The site on CutA, a bacterial divalent-cation tolerance protein, asks a binder to cover nonpolar side chains that lie among charged groups, amides and exposed backbone. Burying the nonpolar surface is generally favorable, but any polar group taken out of water along with it needs a new partner.

The target sequence is MTPVIVLVTASSLDEARAIAQGVLEAKLAACANIVPGLESHYWWQGKLETAAEFLLLIKSSREQFDALSILVKQLHSYECPEIVALAPEAVEASYLKWWRDEVTSGS

The starting design, a 93-residue minibinder, is GPQRERRNLSGLTIEERRARNMQELLDYARRRLARLAAEARAEGGERGERILEQVRQALQVVDEIEAEGNLPHEDQVASFVLIFRLQNAIADQ

Predicted structure:
């Protein structure tokens, strides 16, 4: 199991909670943090837009990323939600053991 | 994130998009179950046969969900969670 932190942006707290619950219940994540107060600025179809959003930090695995992405898309109101995996440089050993125990193998 | 009008990049309705996503789940689930079956066949013995029976039962669930068709969104999500929990139980043996 190769740990990754998956960044997902959600349009509302209720949406963020549904995503967090779903990925945890499916054993696709060890933890999901919800961070409010995100202000997103982006180009969309030629227009510069701004939205208030919520950031999820999902502790998952590289092996589960495709399954995680499918579930997030199912739960998300957006057709093209932000789903980005980041590989940590290091994880403290006891936390990594817990992380691995909570996420199932994807292969 | 994108506004309501931009949610429909593919020209599909939300229901069509969710059906496509559910089919991606079912296809992914079948590929993973096939891999688990292959590993169980290579192992053999009573444990291998027990795992093969569990894979067969999980594939039956996948087939039943696919045959159900137009499930409400909440039931689609529950099916998604059920499928992954079944596969995870088999893989963790």
């Amino acid at each position: 199991m190769t740990p990754v932190i998956v960044l997902v942006t959600a349009s509302s707290l209720d949406e963020a909670r549904a995503i967090a619950q779903g990925v945890l219940e499916a054993k696709l994540a060890a933890c999901a943090n919800i961070v409010p107060g995100l202000e997103s600025h982006y180009w969309w179809q030629g227009k510069l837009e701004t939205a208030a959003e919520f950031l999820l930090l999902i502790k998952s695995s590289r092996e589960q990323f495709d399954a995680l992405s499918i579930l997030v898309k199912q739960l998300h109101s957006y057709e093209c939600p932000e789903i980005v995996a980041l590989a940590p440089e290091a994880v403290e050993a006891s936390y990594l053991k817990w992380w691995r125990d909570e996420v199932t193998s994807g292969s | 994130g994108p506004q309501r009008e931009r949610r429909n990049l593919s020209g599909l309705t939300i229901e069509e998009r969710r059906a496509r996503n559910m089919q991606e789940l079912l296809d992914y689930a079948r590929r993973r179950l096939a891999r688990l079956a292959a590993e169980a066949r290579a192992e053999g013995g009573e444990r291998g046969e027990r795992i093969l029976e569990q894979v067969r039962q999980a594939l039956q669930v996948v087939d039943e969900i696919e045959a159900e068709g137009n499930l409400p969104h909440e039931d689609q999500v529950a099916s998604f969670v059920l499928i992954f929990r079944l596969q995870n139980a088999i893989a963790d043996q």

All structures and binding outcomes here are computed, and nothing is measured. At the start, the binder's N-terminal loop lies against target Y42, W44 and Y78 to C80. Helices 1 and 3 cover the target helix bearing A67, I70 and Q74, and helix 3 also reaches target E25, A26 and T104. Each variant is made from the best design so far, called the parent, and is carried forward only if it improves on it.

R17K changes a helix 1 arginine that hydrogen-bonds to the backbone of target K73 and rests against E79. Relative to the parent, the variant is predicted to bind about the same. The lysine stays against target E79 and bonds to the backbone of H76 and Y78, so another long, positive donor seems able to serve here.

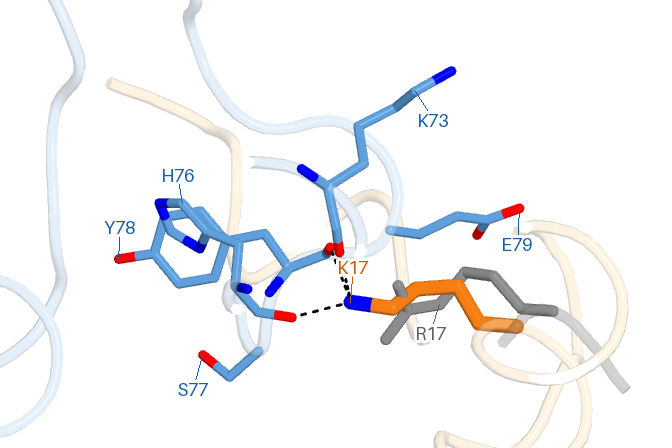
R17K, with the old side chain in gray, the new one in orange, and target K73 and H76 to E79 in blue. The close-ups each come from a single predicted structure, whose polar contacts are dashed; the text counts only contacts that most of the models share.

R20K, L25P and R32Q all fall in helix 1, where R20 forms a salt bridge with target E79, L25 grazes target I70, and R32 bonds to the backbone of target S105. Placed in the parent, they leave predicted binding roughly where it is. The proline meets target I70 and Q74, while K20 and Q32 find no lasting partner. Either the arginine contacts are worth little, or gains elsewhere offset them.

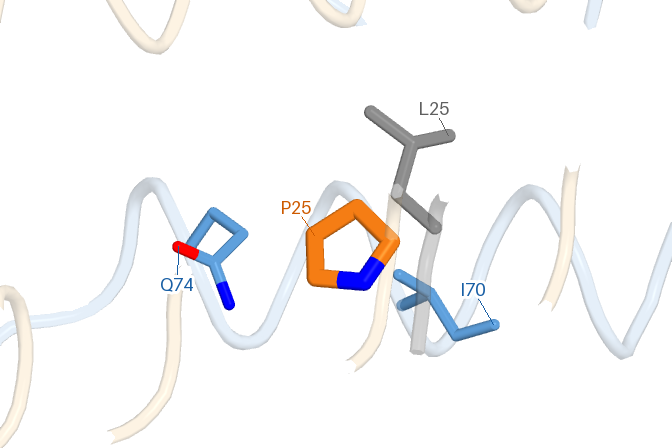
L25P beside target I70 and Q74.

R20Y alone replaces the arginine paired with target E79. If we introduce it, we can expect essentially steady binding. The tyrosine makes no stable contact, which suggests that the salt bridge is dispensable, as ion pairs often are when water competes for them.

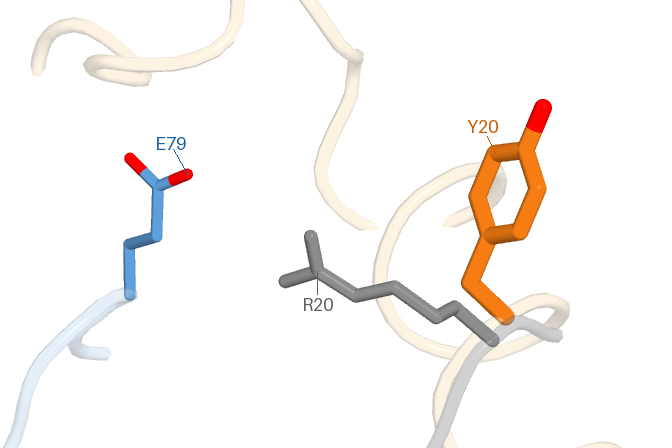
R20Y with target E79.

P2I, R6L and N88W alter both ends of the binder. In the loop, P2 has no regular partner, while R6 lies against target Y42 and W44 and pairs with E49. In helix 3, N88 hydrogen-bonds to target A26 and T104. Carrying these mutations, the binder is predicted to bind much like the parent. I2 takes up target Y42, L6 moves to target E79 and C80, and W88 covers target T104 and S105. The loop apparently trades one arrangement for a comparable one.

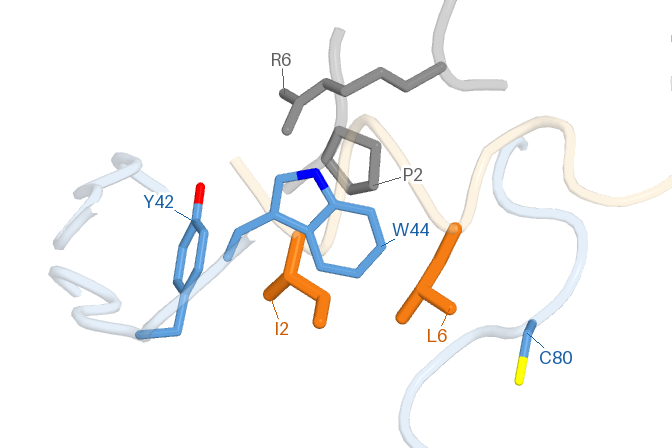
R6L and P2I with target Y42, W44 and C80, the old binder laid onto the new pose.

R7Q, Y28L and R32Q replace residues that touch, respectively, target Y78, target A67 and I70, and target S105 and G106. Introducing them leaves computed affinity about unchanged. Q7 turns to target W44, L28 sits against target D66 and A67, and Q32 again disengages. Neither the ring at binder position 28 nor the arginine at 32 appears essential in this setting.

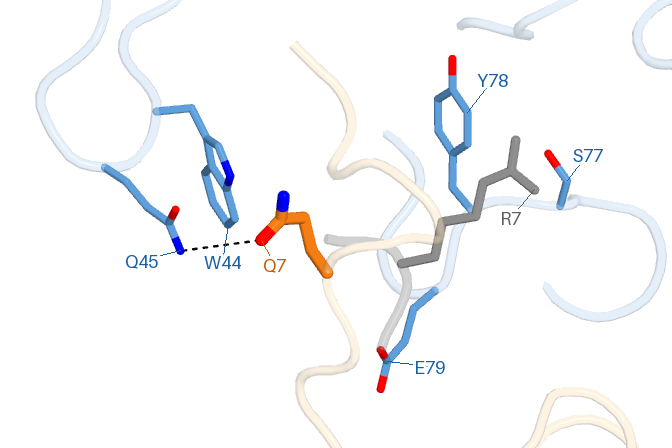
R7Q with target W44, Q45 and S77 to E79.

N21Y enlarges a helix 1 residue that only brushes target I70, K73 and Q74. Relative to the parent, it is predicted to bind about equally well. The ring settles against target K73 and Q74 while binder R20 loses its salt bridge, so the added surface seems to bring no net benefit.

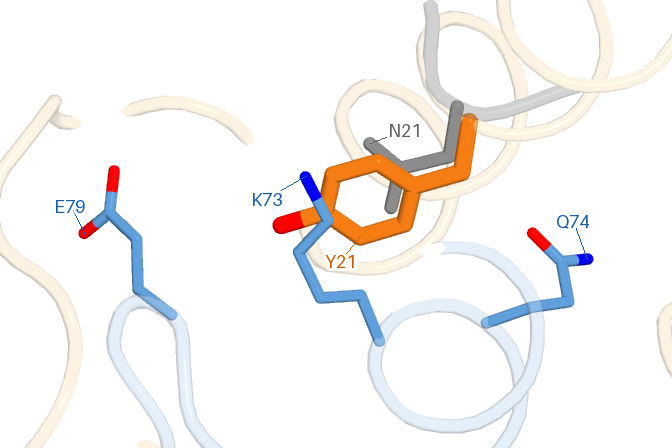
N21Y with target K73, Q74 and E79.

R4P and L12E in the loop, and L26F in helix 1, change residues with no persistent target contact. Placed in the parent, they shift predicted binding favorably by a large margin, and this variant becomes the parent. P4 lies against target W44, E12 sits near the like charge of target E79, and F26 still has no steady partner. Binder P2 also gains target Y42, and binder V81 and F84 gain target A26. Proline stiffens a loop and stacks well on aromatic rings, which may explain the gain, but no mutation is tested alone.

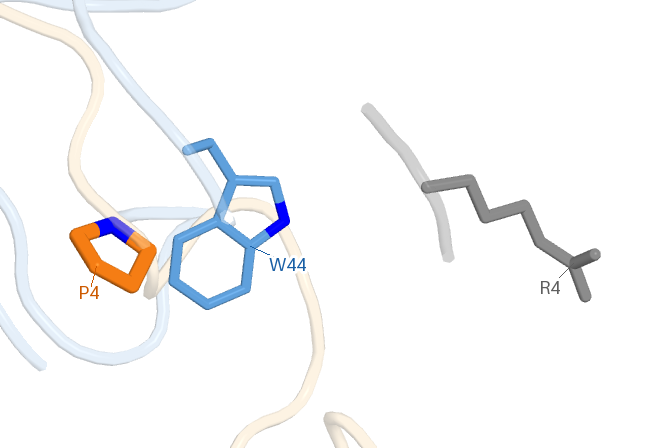
R4P with target W44, the old binder laid onto the new pose.

L9Y, I14M and R18K are made on this new parent. Loop residue L9 touches target W44 and bonds through its backbone to E79. In helix 1, I14 skims target S77 and R18 hydrogen-bonds to target Q74. If we introduce these mutations, we can expect much looser binding. Y9 keeps the leucine's partners, M14 disengages, and K18 keeps only part of the bonding to target Q74. Binder P2 leaves target Y42, and binder R17 releases the backbone of target K73 and H76. The harm may come from these disturbed neighbors, though its source is unresolved.

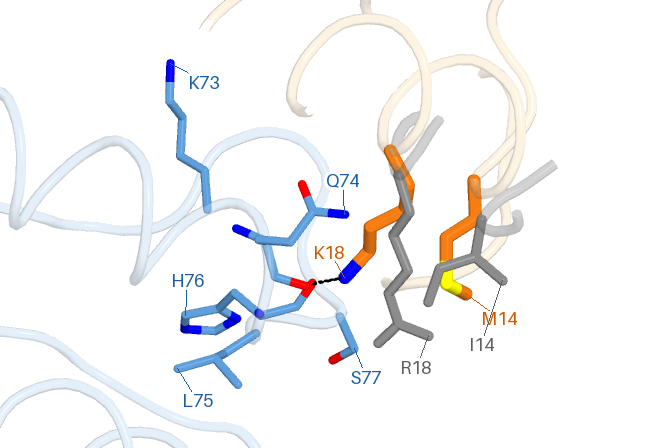
R18K and I14M with target K73 to S77.

E5M, R17L and Y28L come together. Binder E5 touches target Y78, R17 bonds to the backbone of target K73, H76 and S77, and Y28 covers target D66, A67 and I70. Carrying the set, the binder is predicted to bind far worse than the parent. M5 moves to target W44 and L28 keeps the tyrosine's partners, while L17 retains only its contact with target E79. Since Y28L is tolerated in an earlier combination, a likely cause is that leucine at 17, unlike lysine, has no side-chain donor for the target backbone.

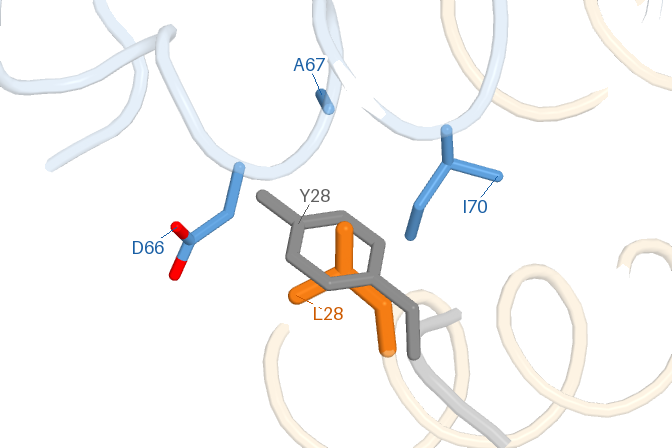
Y28L with target D66, A67 and I70.

N21H replaces an asparagine that, in this parent, hydrogen-bonds to the backbone of target K73. Introducing it decreases predicted affinity. The histidine touches target K73 without that bond, and binder R17 and R18 lose bonds to the backbone of target K73 and Q74. A ring may be costly once the asparagine belongs to a polar network, whereas the tolerated N21Y replaces one that is hardly engaged.

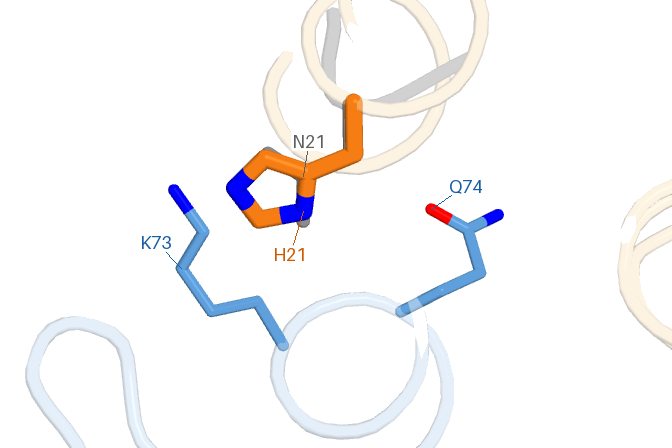
N21H with target K73 and Q74.

Q76S, R85S and D92N lie along helix 3. Q76 hydrogen-bonds to target Q74, R85 bonds to the backbone of target E25 and lies along A26 and K27, and D92 touches target S105. Relative to the parent, the variant is predicted to bind far worse. S76 still bonds to target Q74 and N92 reaches target S107, but S85 loses its hold. Serine is probably too short to stand in for that arginine, although the other mutations may contribute.

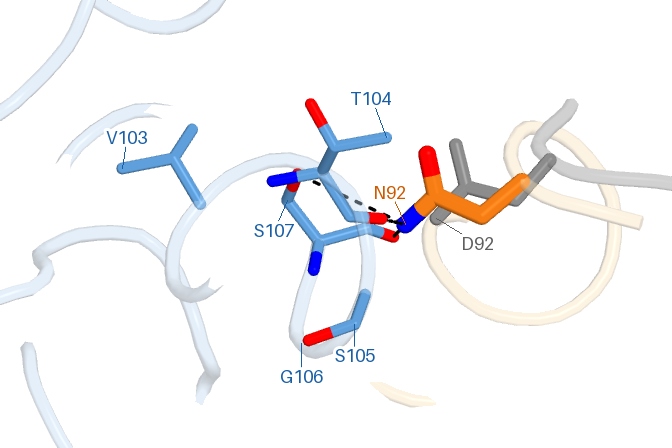
D92N with target V103 to S107.

I14L moves the branch point of a helix 1 side chain that just reaches target S77. Placed in the parent, it leaves modelled binding about where it is. The leucine only grazes target H76 and S77, as would suit a position at the rim of the interface.

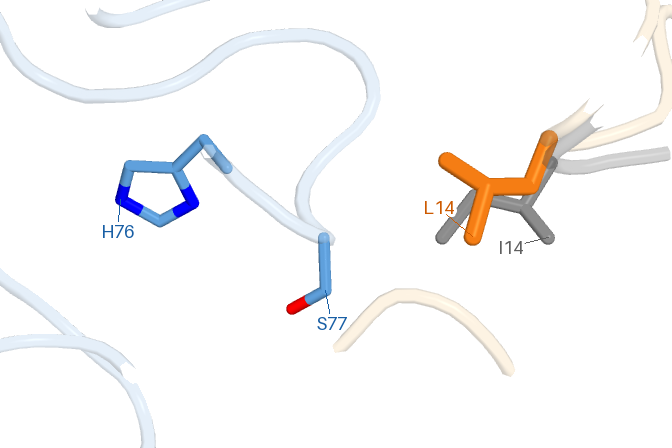
I14L with target H76 and S77.

L25F enlarges a helix 1 residue that is in marginal contact with target I70. If we introduce it, we can expect tighter binding, and this variant becomes the parent. The phenylalanine makes full contact with target I70, and binder N21 gains a bond to that residue's backbone. The larger ring plausibly closes a nonpolar gap that leucine leaves open.

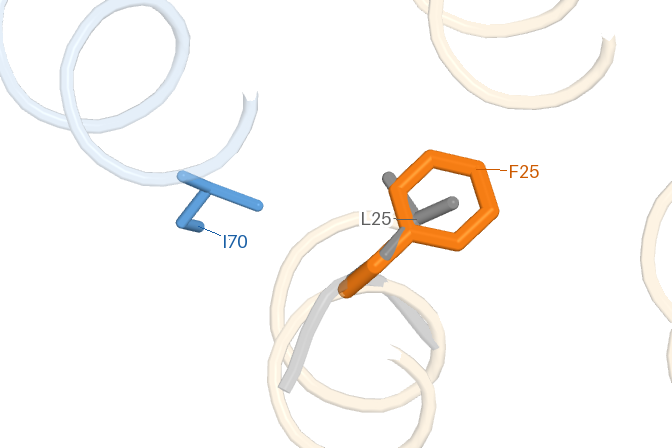
L25F with target I70.

F80L trims a helix 3 residue that sits against target I70, L71 and Q74. Carrying it, the binder is predicted to bind about like the parent. The leucine reaches the same residues, although binder F25 slips off target I70 and the loop shifts its contacts. Position 80 appears to manage without an aromatic ring.

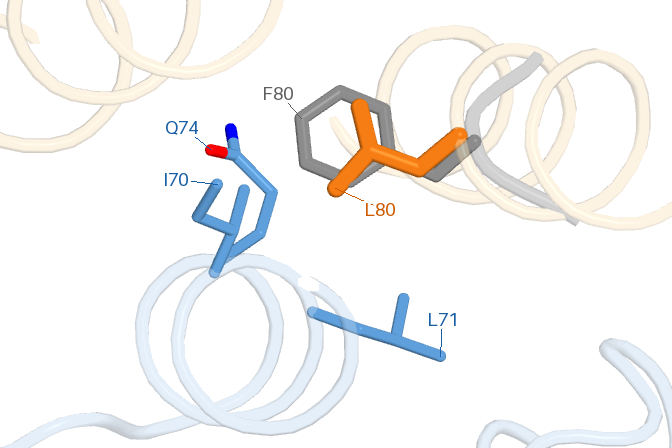
F80L with target I70, L71 and Q74.

R18A, F25G and R85K change the arginine bonded to target Q74, the ring on target I70 and the arginine lying along target E25 to K27. Introducing them sharply decreases computed affinity. A18 loses contact, G25 scarcely reaches target I70, and K85 keeps only target A26. The binder's loop also gives up packing against target Y42 and W44. Each mutation removes interactions, and glycine tends to weaken helices, so the blame may be shared.

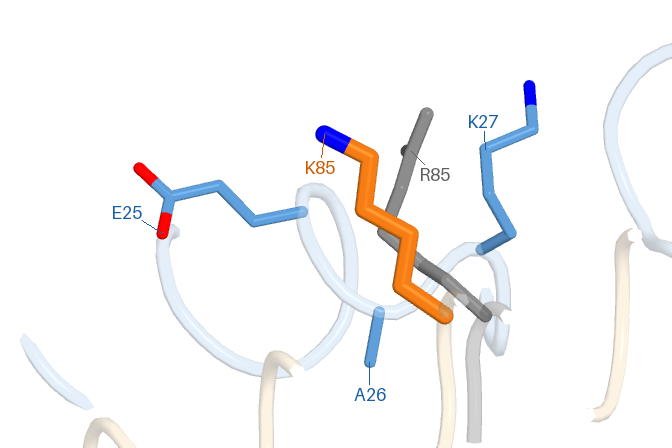
R85K with target E25, A26 and K27.

L9F, Q76N and D92Q replace the leucine on target W44, the glutamine bonded to target Q74 and the aspartate on target T104 and S105. Placed in the parent, they give a large unfavorable shift in predicted binding. F9 touches target W44, E79 and C80, but binder P2 leaves target Y42, and binder Q3 and P4 leave W44. N76 and Q92 lose their predecessors' hydrogen bonds. As with L9Y, a ring at position 9 may crowd the rest of the loop, though neither variant isolates it.

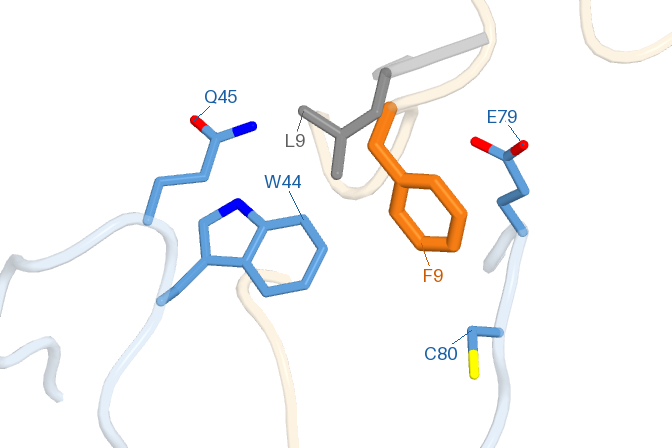
L9F with target W44, Q45, E79 and C80.

R18H alone changes the arginine that rests on and hydrogen-bonds to target Q74. If we introduce it, we can expect binding to hold about steady. Histidine reproduces those interactions, including the bond from the binder's own backbone that is missing in the lysine and alanine variants. Hydrogen-bond geometry seems to matter more here than a full positive charge.

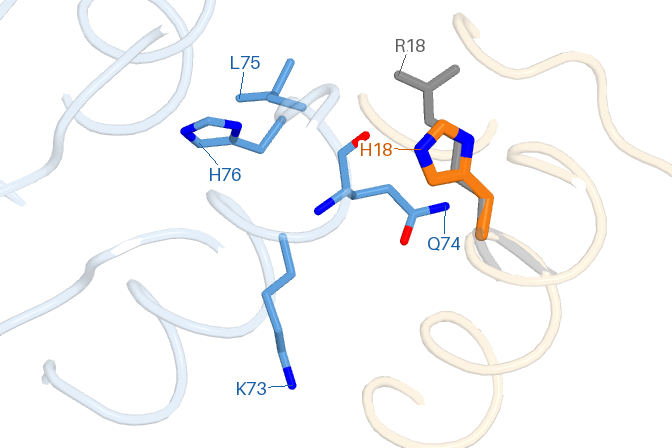
R18H with target K73 to H76.

E5L, R18H and D92N combine that mutation with changes to a loop glutamate that skims target S77 and Y78 and the aspartate on target T104 and S105. Carrying them, the binder is expected to bind much like the parent. L5 meets target Y78, H18 again holds target Q74, and N92 bonds to the backbone of target T104. Negative charge therefore looks unnecessary at binder positions 5 and 92.

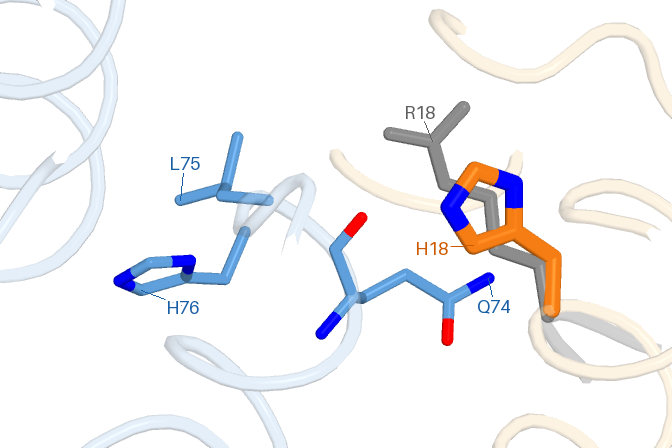
R18H with target Q74, L75 and H76.

N21L, Y28K and R85Y replace the asparagine now bonded to target I70 and Q74, the tyrosine over target D66, A67 and I70, and the arginine bonded to the backbone of target E25. Introducing them greatly decreases predicted affinity. The binder can no longer be placed reliably on the target, so there are no new contacts to explain the result.

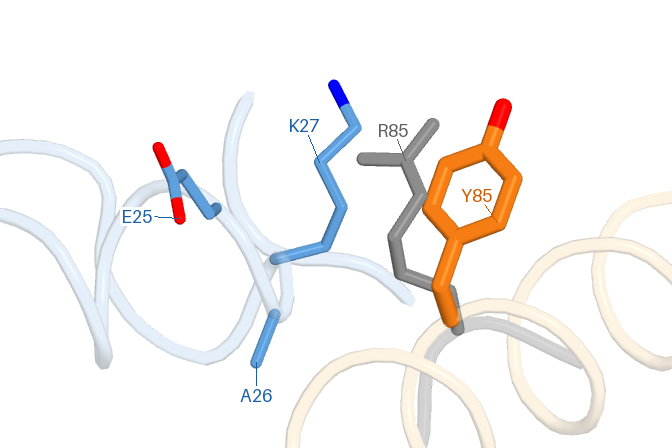
R85Y with target E25, A26 and K27.

The best design overall carries R4P, L12E, L25F and L26F, and is predicted to bind far better than the start. Its sequence is GPQPERRNLSGETIEERRARNMQEFFDYARRRLARLAAEARAEGGERGERILEQVRQALQVVDEIEAEGNLPHEDQVASFVLIFRLQNAIADQ

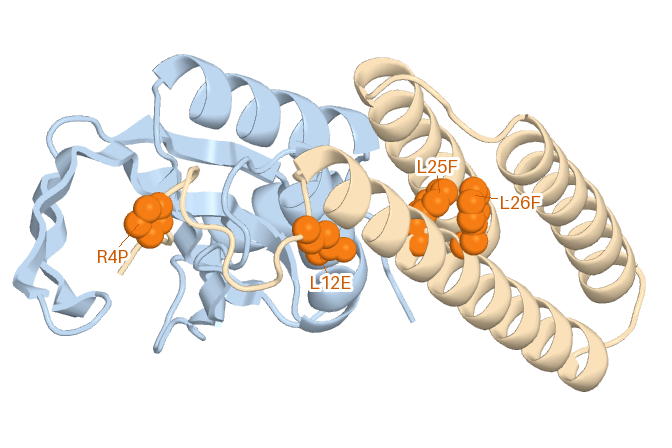
The final complex, with the target in pale blue, the binder in pale orange and the side chains that differ from the start as orange spheres.

The predictions favor a binder that covers target A67, I70, L71 and L75 with nonpolar side chains, here F25, Y28, V77, F80 and F84. Phenylalanine at 25 is the only gain traced to a single mutation, while leucine is tolerated at 80 and, in one combination, at 28. Around this patch they favor hydrogen bonds, largely to the target backbone: arginine or lysine at binder position 17, arginine or histidine at 18, asparagine at 21, and probably glutamine at 76 and arginine at 85. Over target Y42 and W44 they favor a loop with P2, P4 and L9, although the contact between P4 and target W44 can be lost without predicted cost. Binder positions 20 and 32 appear permissive.

The predictions argue against histidine at 21 once the surrounding network has formed. Less certainly, because these mutations occur only in combinations, they also argue against aromatic rings at 9, leucine at 17, lysine or alanine at 18, glycine at 25, shorter side chains at 76 and replacing the arginine at 85.